Client: A tryptophan sits right in front of the Cys-Gly-Pro-Cys motif on our target, a thioredoxin domain-containing protein from Pseudomonadota, and the binder is a 94-residue minibinder. In thioredoxins, that motif carries out disulfide exchange. These are the two starting sequences.
Target: MALTMMTRLPVQAAEVGHPAPRFELPGRAGAISLDAYKGKVVYLDFWASWCGPCKQSFPWMNTMQERYRDQGLRVVAINVDQKSDDASSFLKDNPASFDIAFDPAGKTPLVYDNKGMPGSVLIGPDGKVLMVHSGFKQQERAELERRIQLALAAAGNAR
Starting binder: QRILSAEEVVERFKKLLEEAEKKGLKAVLHIRVRDRVYNIKARRRSGKMTTAEGGNIDPEYMERVLRLLAEDGVSEEDVSFSWEPLSEDVEFDQ

Computed backbone of the complex, before any changes:
């Protein structure tokens, strides 16, 4: 049925309770495809080198990946810089232990209806959206982590 | 039915941003692509652009988004350009 929808016609952007839009993008160590994370809880992040709050979210996402990796969390961050040097410079100053994908055309965040940076989407093991979140403020960290914990517990991968 | 090119959509939105800045408002573009409506809301302050959610956004990235939305042209009946009052935090940065 997804192949027969009016192609390019999302039911809604990344809407809670619906399948997350699919993507396949180049990454640092080969292609990054949403379908490859089936069975995992995915914290999907949209970022760019010009995004100030992304400097705050990256250390937190490293902590989330480390803390919950064995429980089935995968953090995936999609970059939209047109120049690869801008993305590389950011990553040098803000290292990422999680998967990085590159979308210099900016198409994937648009499909997800992401209106600013950072944007985040929590996706369950069945590929359905559990949460959509815009921005990143330090006071939101505890609530975002609780949403991750809830998703992992619901998936039966909690430990 | 008049068809706007991607270049015309970008130009009109940039002018809208300039006028919105003078009025202390945010620029709003609603654009229908097939059956989906996209809401693009932004303001400009001192040469920097922010979205309705706050934070800075690169103007070249915004133009890429607009060009993607309008790459095959857009009927005038499928776009609207308007202004809205600022929400709390963005207005106080003047």
How does the starting design sit around that tryptophan?

Consultant: The tryptophan is the target's W50, and the binder's I57, D58 and Y61 all rest against it, with Y61 also reaching the target's V80 and M117. Further along, the binder's R36 hydrogen-bonds to the backbone of the target's L110 and V111 and forms a salt bridge with D113. The binder's L68 and L69 lie against L110, and R64 bonds to the backbone of V80 and P104. Everything here, structures and outcomes alike, is computed, and nothing has been measured.

Client: The first mutant is H30R+T51S+V65Q: two strand positions and one on helix 2. How does it fare?

Consultant: It is predicted to strengthen binding, so it becomes the current lead. T51 only grazes the target's K115 and G116, while S51 sits firmly against K115. V65 has a slight touch on L110; Q65 makes fuller contact there and its side chain hydrogen-bonds to the backbone of G106. Residue 30 touches nothing steadily in either form. The R36 salt bridge with D113 and the I57 contact with W50 disappear. The polar gain at 65 may help, but the three mutations are not separated.

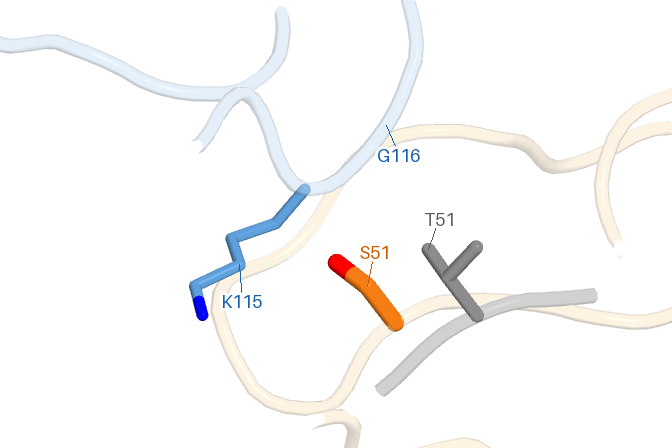
Close-up of T51S, with the old side chain gray, the new one orange and the target's K115 and G116 blue. Each close-up shows one of several predicted models, with close polar atoms joined by dashes; the discussion ignores those that don't recur across predictions.

Client: Next is S51N+E53R+R64Q, covering strand 3, the loop after it and helix 2.

Consultant: This mutant is expected to be a weaker binder, and the current lead stays. S51 and E53 both rest on K115 in the lead; N51 only skims it, and R53 moves to S134. R64 bonds to the backbone of V80 and P104, whereas Q64 bonds to that of P104 and A105, still touching Q82. Backbone hydrogen bonds from the binder's N39 to K115 and between N56 and M117 are also lost. Swapping a negative side chain for a positive one near a lysine may hurt, though the three changes come together.

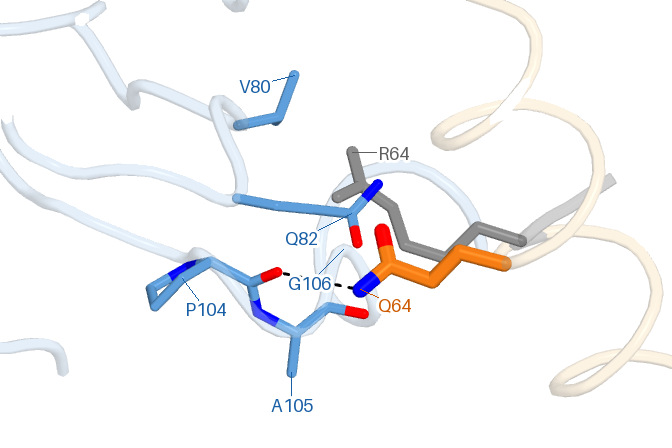
Close-up of R64Q, with the target's V80, Q82, P104, A105 and G106.

Client: What about N56V alone, on strand 4?

Consultant: N56V is a better predicted binder and becomes the current lead. N56 offers a backbone-to-backbone hydrogen bond with the target's M117. V56 keeps that bond and adds side-chain contact with W50, C51, P53 and M117. The likely reason is that a nonpolar side chain suits this largely nonpolar patch better than a polar amide.

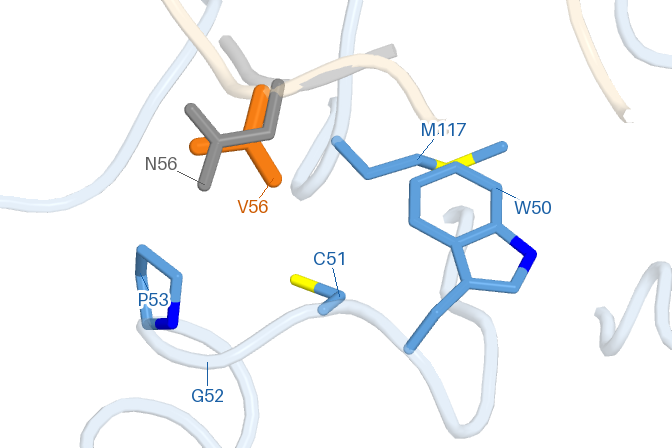
Close-up of N56V, with the target's W50, C51, G52, P53 and M117.

Client: Then E53P+V56Y+D58E, all close together in the sequence.

Consultant: The combination is computed to be unfavorable, so the lead is unchanged. E53 loses its place on K115, and P53 only brushes S134, G135 and F136. Y56 keeps the backbone bond to M117, but its side chain now meets W50 alone. E58 still touches W50 and adds a hydrogen bond to it. The whole binder also shifts, and G54 gains a backbone bond with F136. Losing the negative charge near K115 may matter, but no single mutation can be blamed from this mutant.

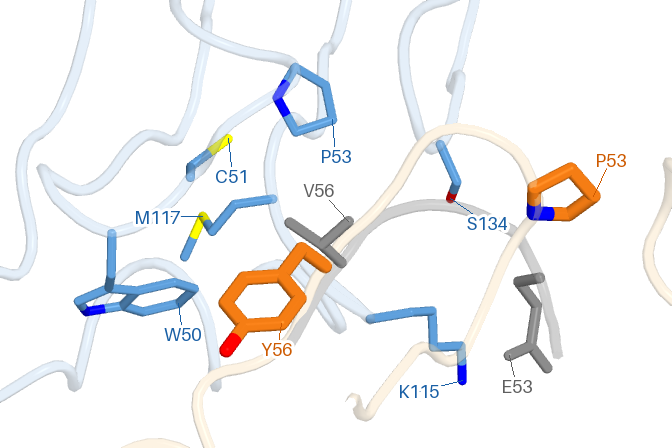
Close-up of V56Y and E53P, with the target's W50, C51, P53, K115, M117 and S134.

Client: Y61F removes just one hydroxyl from the helix 2 tyrosine. Does that matter?

Consultant: It is predicted to weaken binding, and the lead stands. F61 keeps Y61's contacts with W50, V80 and M117 and even adds P109, so its own contacts do not explain the result. Elsewhere, V56 loses C51 and Q65 loses its bond to the backbone of G106. The missing polar hydroxyl may be part of the cause, but that is only a guess.

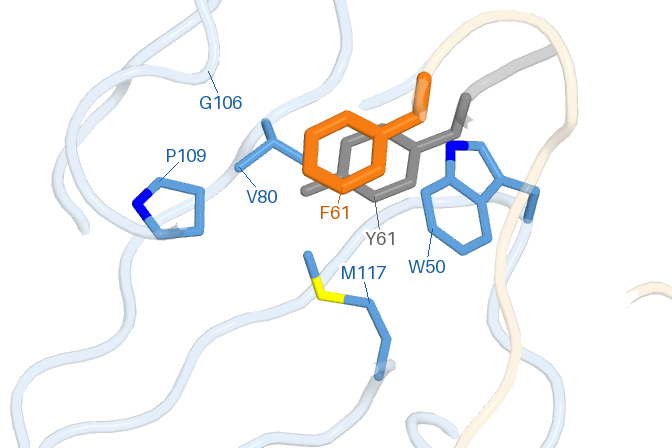
Close-up of Y61F, with the target's W50, V80, G106, P109 and M117.

Client: And I57P, in the loop facing W50?

Consultant: I57P is expected to hurt badly and is not carried forward. I57 has only light touches on W50, K115 and G116, and P57 actually rests more fully on W50. However, the binder shifts: N39's backbone bond to K115, S51's contact with K115 and V56's contact with C51 all go, while R36 picks up V11. Proline's rigidity may not suit this loop.

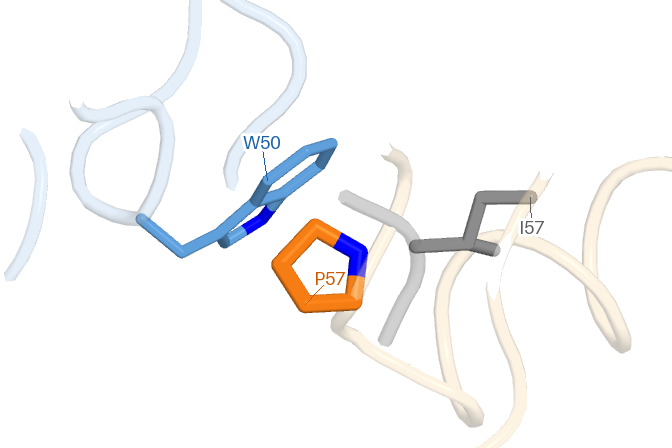
Close-up of I57P, with the old binder laid onto the new pose and the target's W50 shown.

Client: Back to the tyrosine, this time as Y61N.

Consultant: This mutant is a much poorer predicted binder, so the current lead remains. N61 still reaches W50 but drops V80 and M117. V56's contact with C51 and Q65's bond to G106 vanish here too. A short polar side chain probably cannot replace the large aromatic ring.

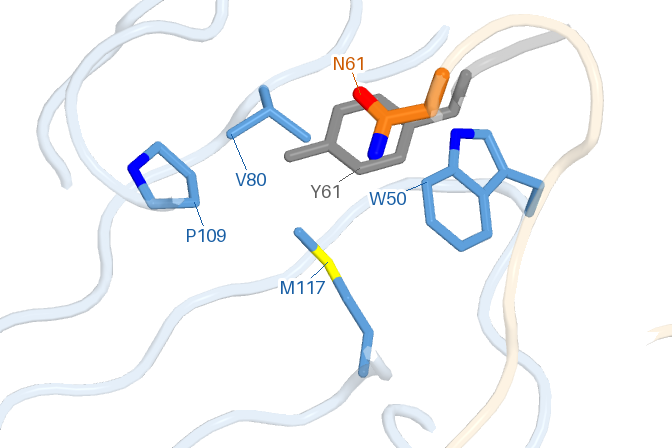
Close-up of Y61N, with the target's W50, V80, P109 and M117.

Client: E53R now appears by itself. What is the outcome?

Consultant: On its own, E53R is predicted to weaken binding, and the lead is kept. Both E53 and R53 lie against K115, so the contact survives while its character changes. A positive arginine beside a positive lysine is likely to repel where glutamate attracts. Q65 also loses its bond to the backbone of G106.

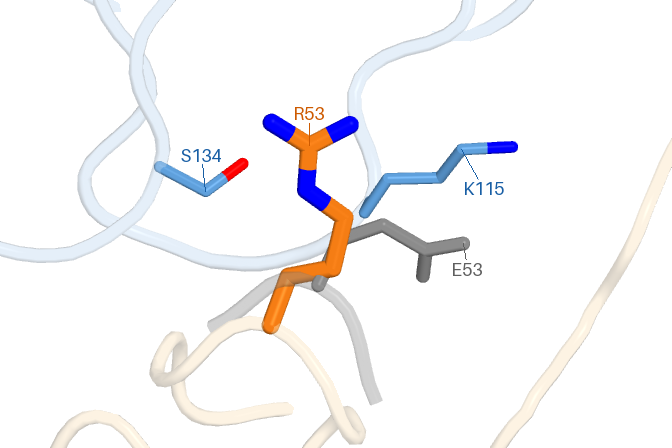
Close-up of E53R, with the target's K115 and S134.

Client: How about V56N+Y61E+L69E?

Consultant: Together they are computed to be highly unfavorable, and the lead does not change. In the lead, V56 and Y61 cover the area around W50, and L69 rests on L110. For the mutant, the prediction settles on no reliable placement, so its contacts cannot be read. Putting two negative charges and an amide into nonpolar contacts is a plausible cause, with no way to divide it among the three.

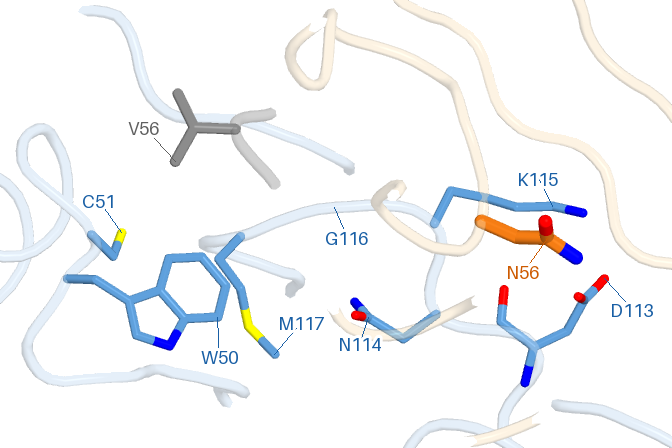
Close-up of V56N, with the variant laid onto the earlier design's pose and the target's W50, C51, D113, N114, K115, G116 and M117.

Client: E53I takes the charge away without reversing it. Is that tolerated?

Consultant: Not fully: E53I is a poorer predicted binder, and the current lead holds. I53 still sits on K115, and R36 gains contact with V111. Since contact with the lysine persists, the loss of glutamate's negative charge is the likeliest reason.

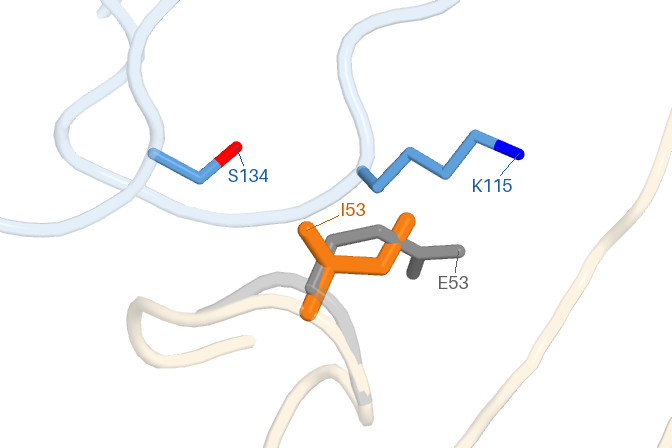
Close-up of E53I, with the target's K115 and S134.

Client: G55I puts a bulky side chain where strand 4 has none.

Consultant: It is predicted to weaken binding severely, so it is dropped. G55 lightly touches G116, M117 and G135; I55 presses on G116 and S134, and I57 now meets G116. The binder shifts, and both S51 and E53 come away from K115. There is probably too little room here for a large side chain.

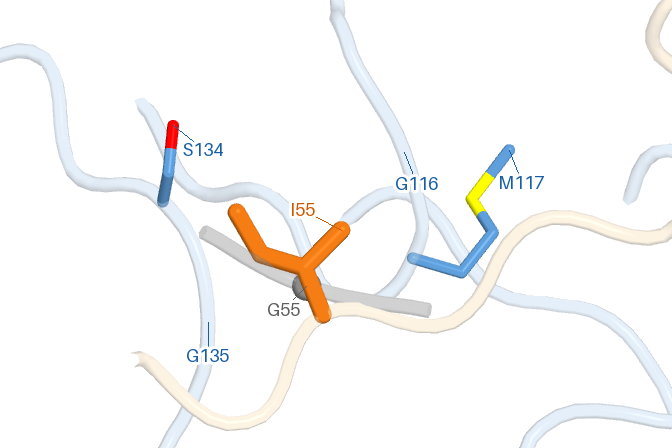
Close-up of G55I, with the target's G116, M117, S134 and G135.

Client: What does R36E do on strand 2?

Consultant: R36E is expected to be a weaker binder, leaving the lead in place. R36 bonds to the backbone of L110 and V111 and rests on A13. E36 makes neither bond and only grazes V11, Q12 and A13. The loss of the positive side chain and its hydrogen bonds fits the result.

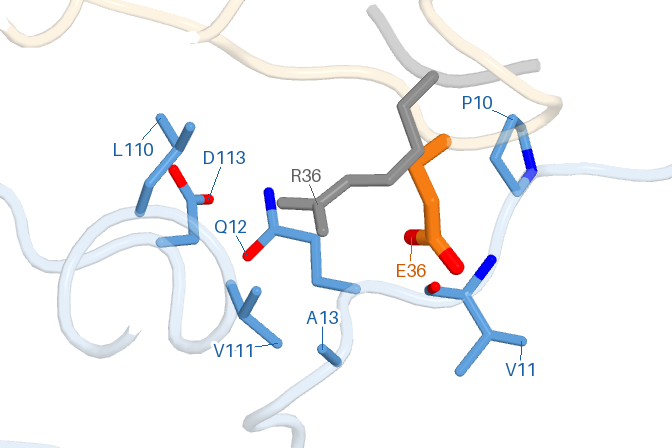
Close-up of R36E, with the target's P10, V11, Q12, A13, L110, V111 and D113.

Client: V56F tries an aromatic ring on its own at strand 4.

Consultant: That mutant is expected to hurt, and V56 stays in the lead. F56 keeps the backbone bond to M117, but its side chain touches only P53, giving up W50, C51 and M117. The ring may simply be too large for a site that valine fits.

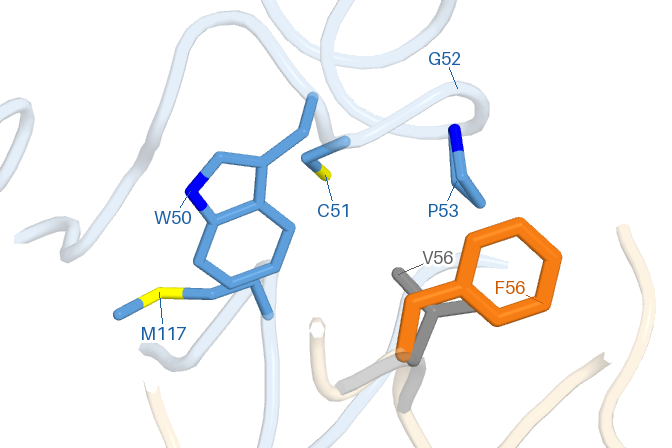
Close-up of V56F, with the target's W50, C51, G52, P53 and M117.

Client: A42I is on strand 2, away from the target. Can it matter?

Consultant: It is computed to be favorable and becomes the current lead. Neither A42 nor I42 touches the target steadily, so any effect is indirect. R36 leaves A13 and regains its salt bridge with D113, while a backbone bond to K115 passes from N39 to V37. The larger nonpolar side chain may steady the strand, but the contacts do not prove it.

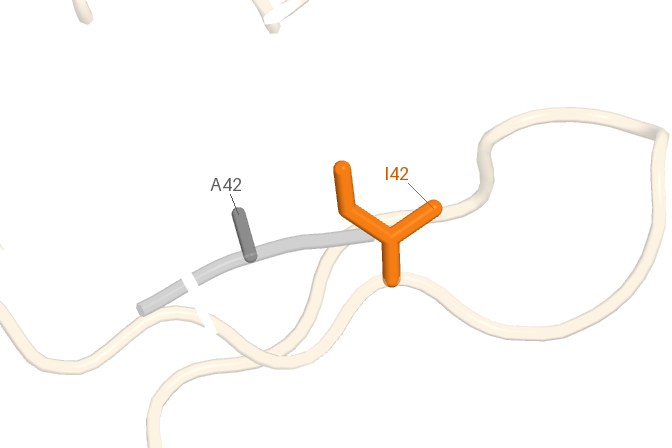
Close-up of A42I, with the old binder laid onto the new pose and no target residue close enough to be drawn.

Client: And D58S, back beside W50?

Consultant: D58S is predicted to leave binding essentially unchanged, and D58 is retained. Both side chains rest on W50, which suggests that the negative charge is not essential here.

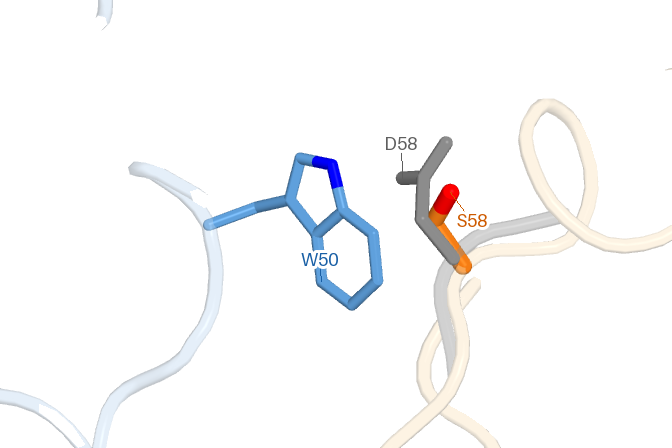
Close-up of D58S, with the target's W50.

Client: E71H sits in the loop after helix 2. What happens?

Consultant: No real difference is expected, so the lead stays as it is. Neither E71 nor H71 has a steady contact with the target, which fits the flat result.

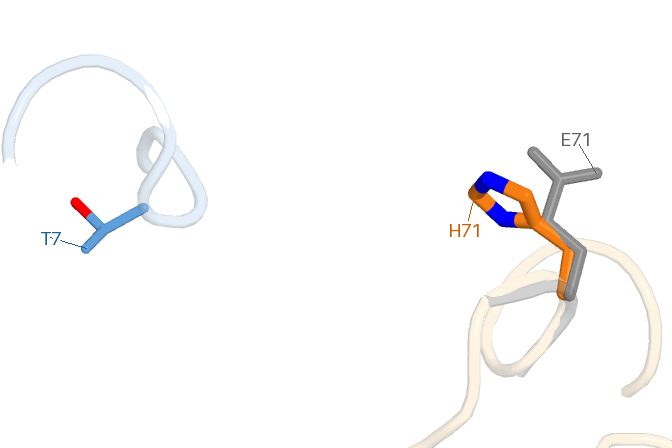
Close-up of E71H, with the target's T7.

Client: Next, K14A+S51F+G54P, spread across helix 1 and strands 3 and 4.

Consultant: This is a poorer predicted binder, and the lead survives. S51 rests on K115, but F51 has no steady contact. G54 brushes G116, S134 and G135, while P54 sits on S134. Residue 14 touches nothing either way. Y38 gains K115 as E53 loses it. The bulk of F51 may be a problem, though the mutations cannot be told apart.

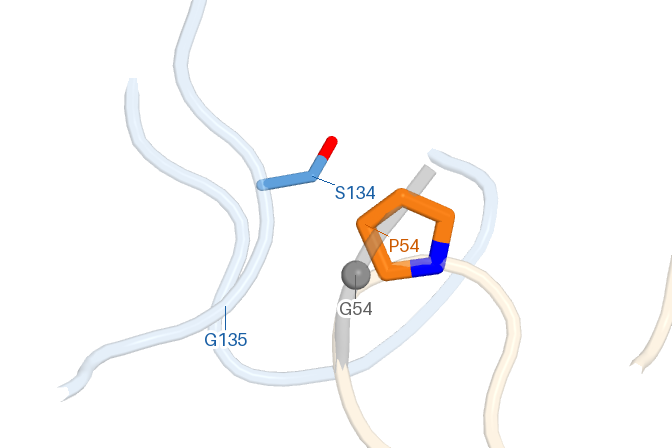
Close-up of G54P, with the target's S134 and G135.

Client: Finally R36K, which keeps the charge but changes the side chain.

Consultant: Binding is predicted to be about the same, so R36 remains. R36 bonds to the backbone of L110 and V111 and pairs with D113. K36 keeps the salt bridge and the L110 bond but not the V111 one, and L68 gains G106. Keeping the positive charge appears to be enough.

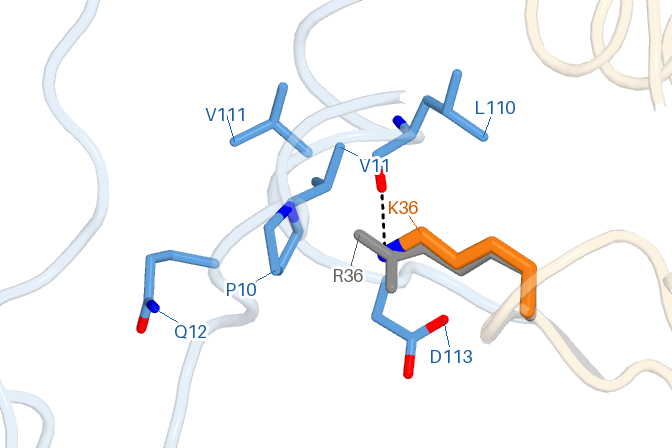
Close-up of R36K, with the target's P10, V11, Q12, L110, V111 and D113.

Client: So which design comes out on top?

Consultant: The lead carrying H30R+T51S+V65Q+N56V+A42I is the best overall, and it is expected to be a much stronger binder than the start.
Final binder: QRILSAEEVVERFKKLLEEAEKKGLKAVLRIRVRDRVYNIKIRRRSGKMTSAEGGVIDPEYMERQLRLLAEDGVSEEDVSFSWEPLSEDVEFDQ

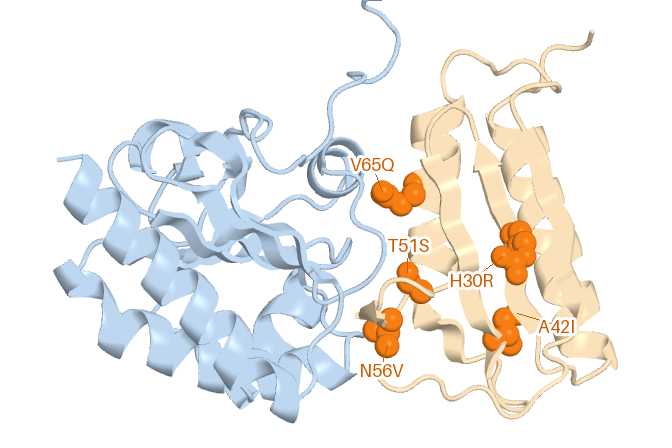
The whole final complex, target pale blue and binder pale orange, with the side chains that differ from the start as orange spheres.

Client: What does this target want from a binder?

Consultant: Around W50, the predictions favor a tyrosine at 61, where phenylalanine is poorer and asparagine much poorer, and a compact nonpolar valine at 56, ahead of asparagine or phenylalanine. Position 58 is forgiving: aspartate and serine do equally well. Facing K115, they favor a negative glutamate at 53, since arginine and isoleucine each do worse alone. Near D113, they favor a positive side chain at 36, either arginine or lysine, but not glutamate.

The evidence is softer where mutations came together. Serine at 51, glutamine at 65, arginine at 64 and leucine at 69 all belong to the final design, but none was isolated. Isoleucine at 42 helps in the predictions without touching the target. What to avoid is clearer: bulk at G55, proline at 57, and a charge at 53 or 36 that matches the target's own.